Designing a minibinder against a songbird S100 protein

The target is protein S100 from Passeriformes, or possibly one domain of it: MGSQLEGAMETLINVFHHYSGKEGDKYKLSKKELKELLQSELGCFLETQKDAGAVEKIMQDLDENGDGEVDFQEFVVLVAALTVACNTFFWENA

The starting binder has 92 residues: SEEEEELSEEEERLLAALAKVRVIFIIEILENPKLKRKFLRAVKWFKGQKEMLRRLLERSRAMRKFVKHFHKEAEEEEKQGGGKEIMEIIRQ

Predicted structure:
Amino acid sequence: MGSQLEGAMETLINVFHHYSGKEGDKYKLSKKELKELLQSELGCFLETQKDAGAVEKIMQDLDENGDGEVDFQEFVVLVAALTVACNTFFWENA
Amino acid sequence: SEEEEELSEEEERLLAALAKVRVIFIIEILENPKLKRKFLRAVKWFKGQKEMLRRLLERSRAMRKFVKHFHKEAEEEEKQGGGKEIMEIIRQ
């Protein structure tokens, strides 16, 4: 019963590695892998031409090393930030 | 709650609050200055993406349920005196 958060953590880890394990460095997400993850796991997040630049913006802000890839810690930052933004938006429009 | 003197008072408050709202990943972000800056920038950017957020919330029942559940948990923690700080962190 107290494992909902543990289940969410396992899901995040599994989702990250599912996409990061496809090509190249299996422990980091390329730009392509991040886009696939966002499209497949977050539904309509990337639907418009304005959204086409979102992956580049995310990579630019998260990719501290400049290697064009996102590690798990940076992925967690992305998920947490999106969760907070969604929570704020729902609170404001409920 | 009784606290170990080895942890800073701030650290114990953050851990207790996050455990109650089940947002464990925030602790890791808050303890790393580089990740904290990235988090705050990302939150600000995502908050500006209202159309993306609207589409996500309209089409994701799971996210809508999560947000409602989170509001209930945060409200209960504020009554207990611990949730105020974590709500401030999340709202940033």

The site is mostly helical. The target offers nonpolar side chains around A8, I58 and V76 to A85, the aromatic residues F89, F90 and W91, and acidic residues such as E47, D61 and E74. All structures and binding effects here are computed predictions, and experiments might show otherwise. Mutations always refer to the binder, and each design is made from the best design so far.

What do K50I and L57Y, both in helix 3, do to a starting binder that has no reliable placement on the target? The design scores below the start. Its placement is also uncertain, so contacts cannot explain the difference.

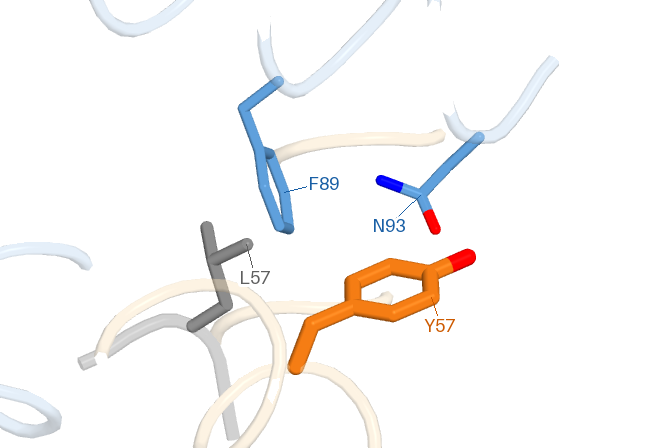
L57Y is shown near target F89 and N93, with the old binder overlaid on the new pose, the old side chain gray, the new one orange and target residues blue. Here and below, any dashes link polar atoms that lie close in one sampled model; the text goes by what most predictions agree on, which may be fewer bonds.

How about F46W in helix 2 and R54D in helix 3, again with no known contacts to go on? The pair is expected to hurt. No clear binding arrangement emerges, and the starting design stays.

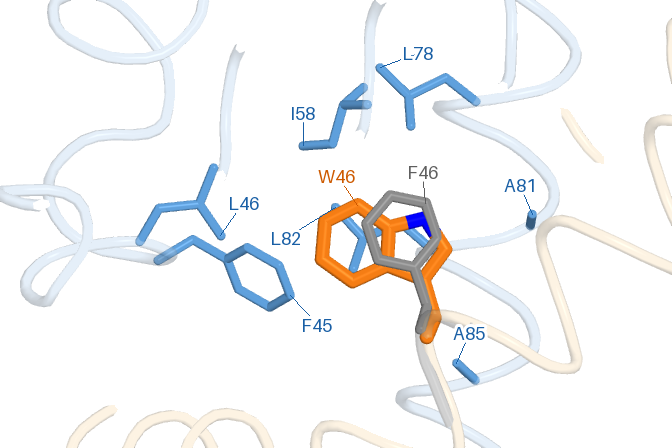
F46W is shown with target F45, I58, L78 and L82.

What happens with L14F in helix 1 and K68L in helix 4, whose original contacts are equally uncertain? The design is predicted to bind far more tightly, and both mutations are kept. The binder now has a defined position, with F14 against target A8 and L68 against target F90 and W91. Leucine plausibly suits those rings better than charged lysine, though either mutation could contribute.

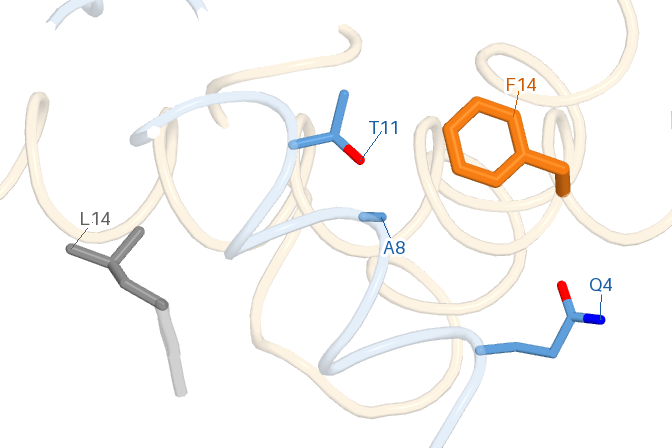
L14F is shown near target Q4, A8 and T11, with the old binder overlaid on the new pose.

What follows from S60F and F70S, when loop residue S60 has no lasting contact and F70 rests on target V84 and N87? They are predicted to destabilize the complex greatly. The binder loses its defined position, perhaps because serine cannot cover the same surface, although the loop change may also matter.

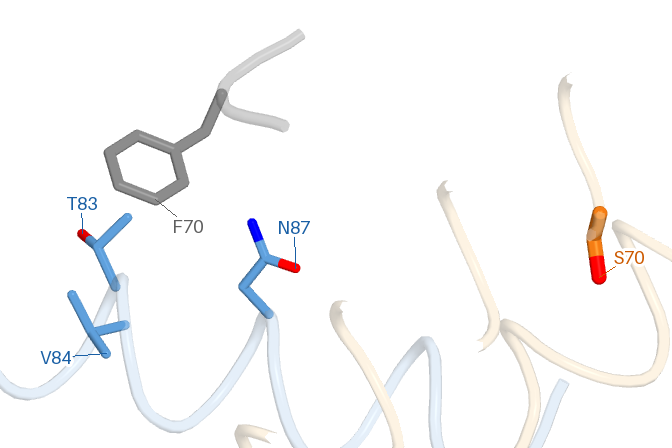
F70S is shown near target T83, V84 and N87, overlaid on the earlier pose.

How do R54K and L68F fare, given that R54 touches target F89 and L68 touches target F90 and W91? They score far below the best design so far. K54 still reaches F89, while F68 keeps only W91. The rigid ring may fit less well than leucine, and new contacts elsewhere with target C44 and F45 do not appear to compensate.

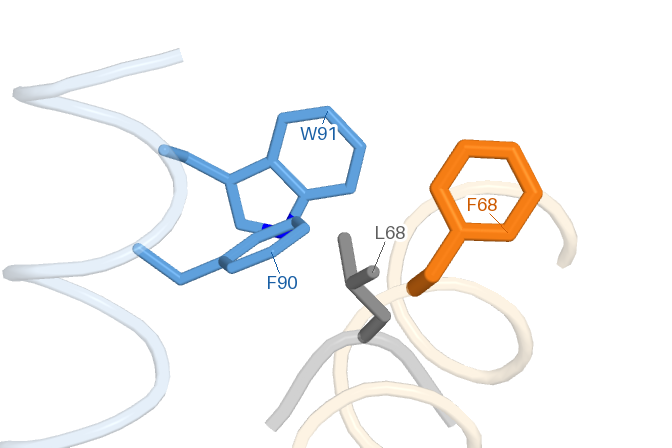
L68F is shown beside target F90 and W91.

What if F39D, at a helix 2 residue lying against target A80, A81 and V84, accompanies S60F in the loop? Predicted binding is much weaker, with no dependable placement. A charge on that nonpolar patch is probably costly, but S60F has now appeared in two poor designs and could share the blame.

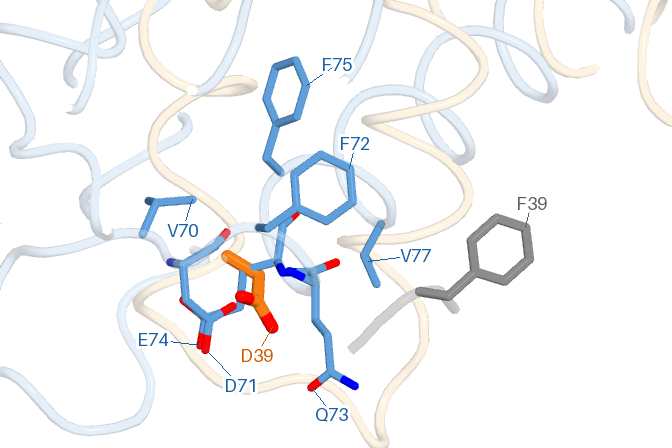
F39D is shown near target residues V70 to F75 and V77, overlaid on the earlier pose.

What does L68A do alone, shortening the side chain that meets target F90 and W91? It is predicted to be very harmful, and the binder no longer settles in a clear position. This single mutation shows that position 68 matters, probably because alanine is too short to cover the rings.

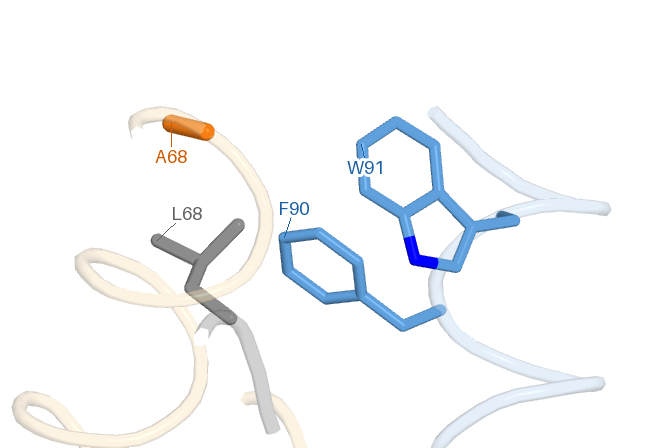
L68A is shown beside target F90 and W91, overlaid on the earlier pose.

How does helix 4 respond to V67W and F70P, where V67 meets target C86, N87 and F90, and F70 meets target V84 and N87? The pair is expected to hurt badly. Placement becomes uncertain, perhaps because tryptophan crowds the interface or proline disrupts the helix.

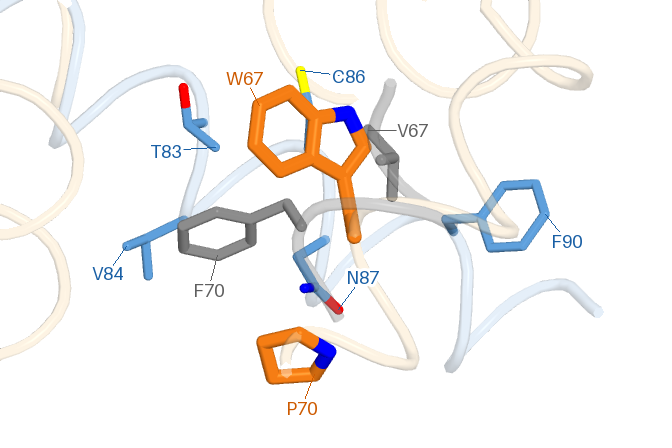
V67W and F70P are shown with target V84, C86, N87 and F90, overlaid on the earlier pose.

What comes of A42L in helix 2, where alanine only grazes target L78 and A81? It is predicted to stabilize the complex and is carried forward. L42 reaches target I58, D61 and L62, and binder I29 gains contact with target V76. The longer side chain likely fills space that alanine leaves empty.

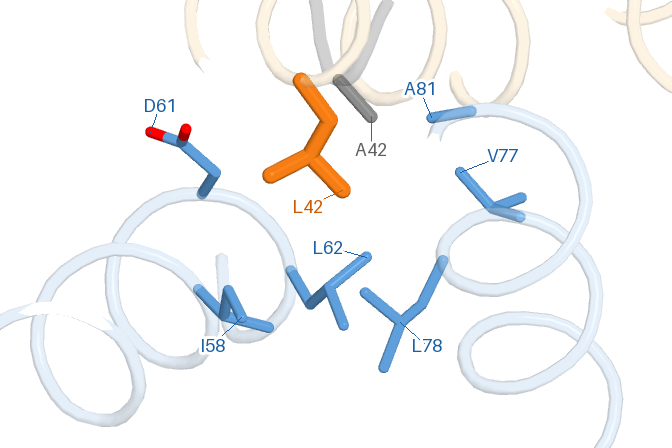
A42L is shown among target I58, D61, L62, L78 and A81.

What about K38R and F39Y, given that K38 forms a salt bridge with target E74 and a hydrogen bond to the backbone of target L62, while F39 covers target A80, A81 and V84? This design scores far below the best design so far and has no reliable placement. Both mutations are conservative, but arginine may not match lysine's geometry, and tyrosine may bury a hydroxyl without a partner.

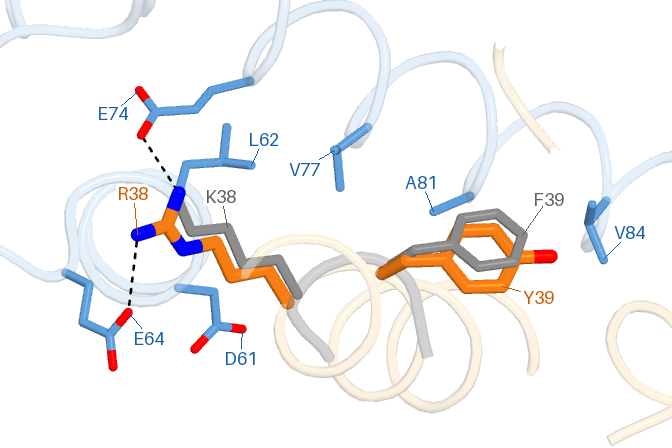
K38R and F39Y are shown with target L62, E64, E74, A81 and V84.

What do W45H and L53V do, when W45 lies on target A54 and K57, and L53 on target A85, C86 and F89? They are predicted to be harmful. H45 makes no lasting contact and V53 loses A85, suggesting that the smaller side chains cover too little of the target.

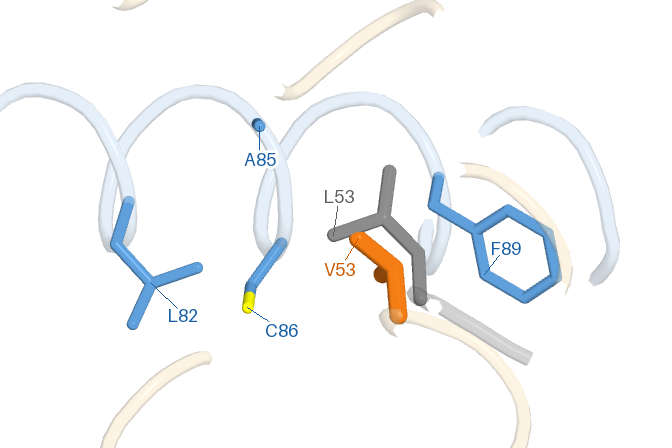
L53V is shown near target L82, A85, C86 and F89.

How do I29S and R59E fare, where I29 touches target V76 and V77, and R59 touches target C44 and pairs with target E47? The complex is predicted to be much less stable. S29 loses its contacts, E59 keeps only C44, and binder R13 and F14 lose their hold on the target's first helix. Lost nonpolar contact and repulsion from E47 are both plausible causes.

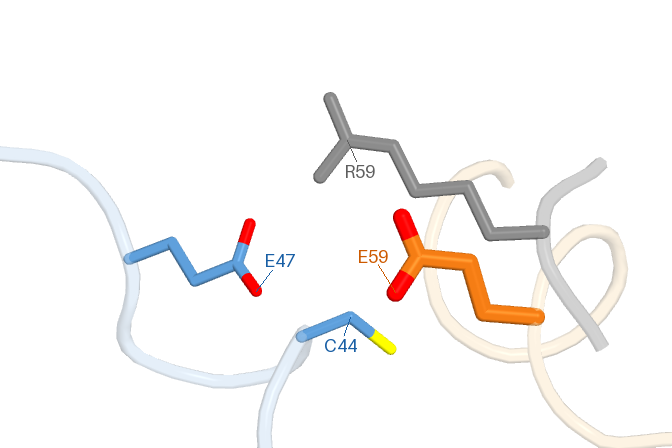
R59E is shown beside target C44 and E47.

What happens with L53F and L56F, when L53 sits on target A85, C86 and F89, and L56 just brushes target C44, F45 and C86? The design is predicted to bind far more weakly, and its position becomes unclear. The rings together may be too bulky for this face of helix 3.

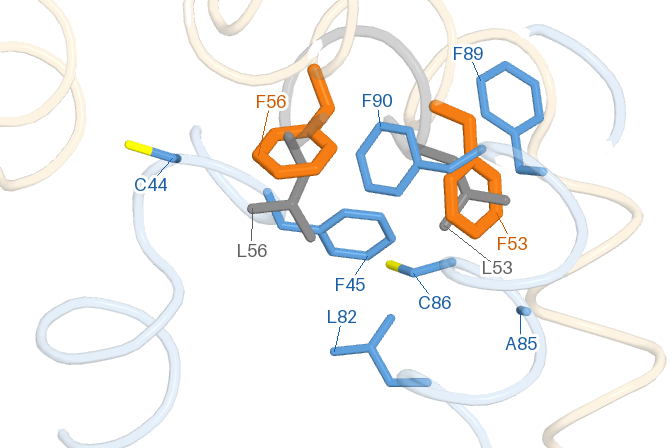
L53F and L56F are shown among target C44, F45, A85, C86 and F89.

What is the effect of L57R and R59Y, replacing a leucine on target F89 and F90 and the arginine paired with target E47? They are predicted to be harmless but bring no clear gain, so neither is kept. R57 retains both rings and adds target N93, while Y59 keeps target C44 without the salt bridge. That bridge therefore seems dispensable, unless the new contacts offset its loss.

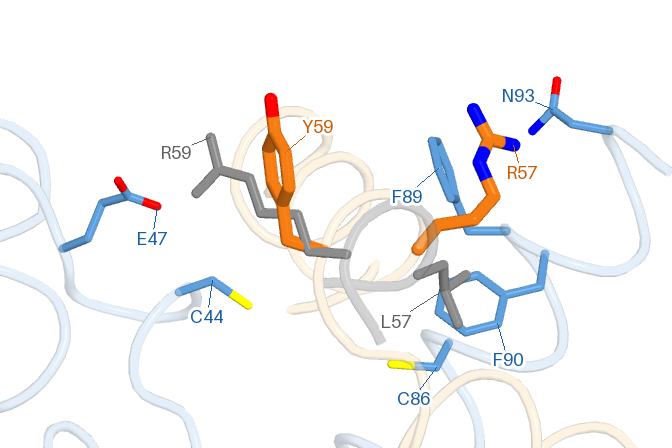
L57R and R59Y are shown with target C44, E47, F89, F90 and N93.

How about F39M and R59F, changing the ring on target A80, A81 and V84 along with that same arginine? They are expected to hurt greatly. M39 keeps only A81, F59 lacks the salt bridge, and binder R13 and F14 again lose contacts. Since the previous design tolerates an aromatic residue at 59, losing F39 is the likelier cause.

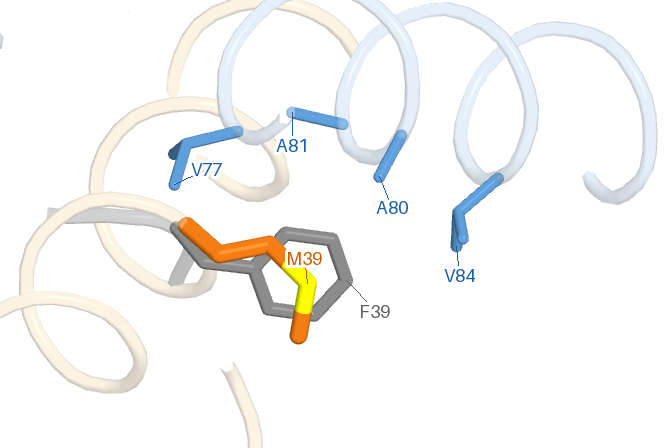
F39M is shown near target V77, A80, A81 and V84.

What do R22M and I90M do, where R22 in helix 1 touches target V79 and A80 and hydrogen bonds to target T83, and I90 in helix 5 touches target N87? They are predicted to be helpful, and both are kept. M22 retains V79 and A80 without the hydrogen bond. M90 adds target V84 and preserves a backbone hydrogen bond to target T88. Methionine may suit these largely nonpolar surroundings better, but neither mutation can be credited alone.

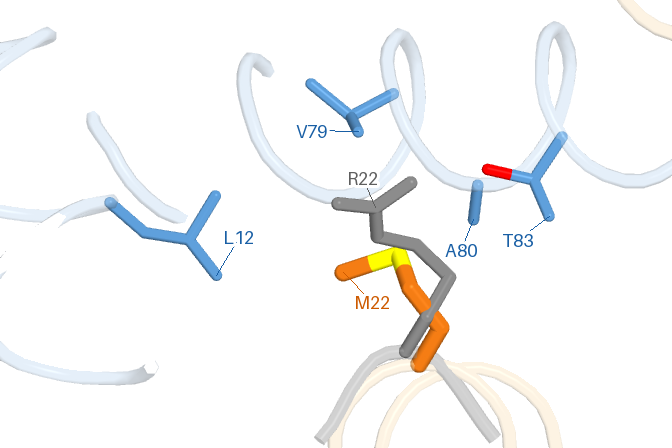
R22M is shown with target L12, V79, A80 and T83.

What follows from E2N, at a loop residue with no lasting contact, and F66Y, at a ring resting on target T83? The design scores about level with the best design so far and is not adopted. N2 remains unengaged, and Y66 adds a hydrogen bond to T83, which may only repay the cost of taking its hydroxyl out of water.

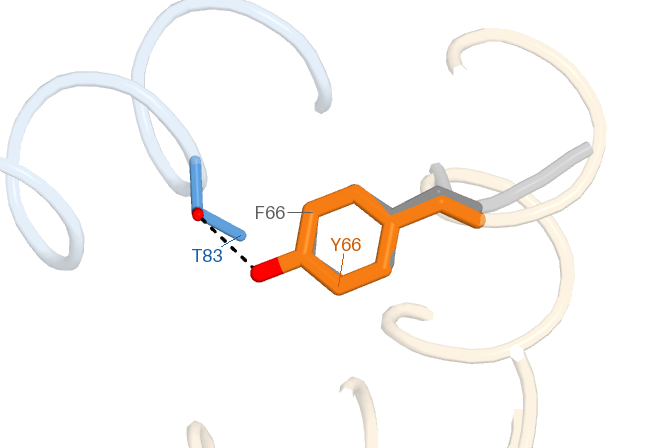
F66Y is shown beside target T83.

The best design overall carries L14F, R22M, A42L, K68L and I90M, and is predicted to bind far more tightly than the start: SEEEEELSEEEERFLAALAKVMVIFIIEILENPKLKRKFLRLVKWFKGQKEMLRRLLERSRAMRKFVLHFHKEAEEEEKQGGGKEIMEIMRQ

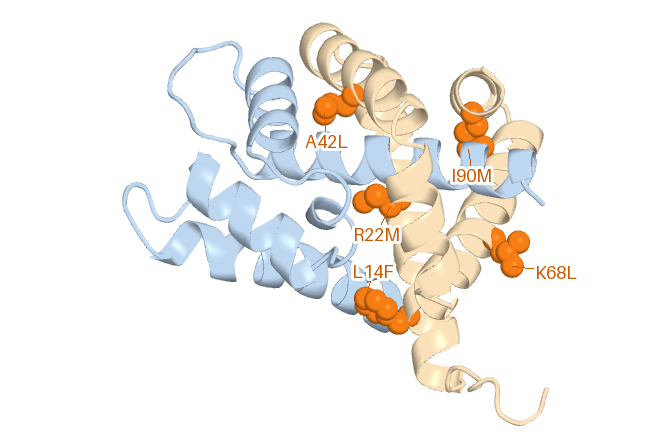
The whole final complex is shown with the target pale blue, the binder pale orange and side chains that differ from the start as orange spheres.

The predictions favor broad nonpolar contact made by side chains of fitting size. The clearest evidence is for leucine over alanine at binder 68, against target F90 and W91, and at binder 42, against target I58 and L62. Paired mutations suggest keeping phenylalanine at 39 and 70 near target V84, along with binder I29, W45, L53 and V67. They also support phenylalanine at 14 near target A8 and methionine at 22 and 90. Binder K38 suits the acidic patch at target E74, whereas the salt bridge from binder 59 and an added hydrogen bond from binder 66 seem to matter less.

The predictions disfavor shortening L68 and, with less certainty because the mutations come in pairs, shrinking the other nonpolar contacts, placing polar groups at binder 39, adding bulky rings at 53, 56, 67 or 68, and putting proline in helix 4.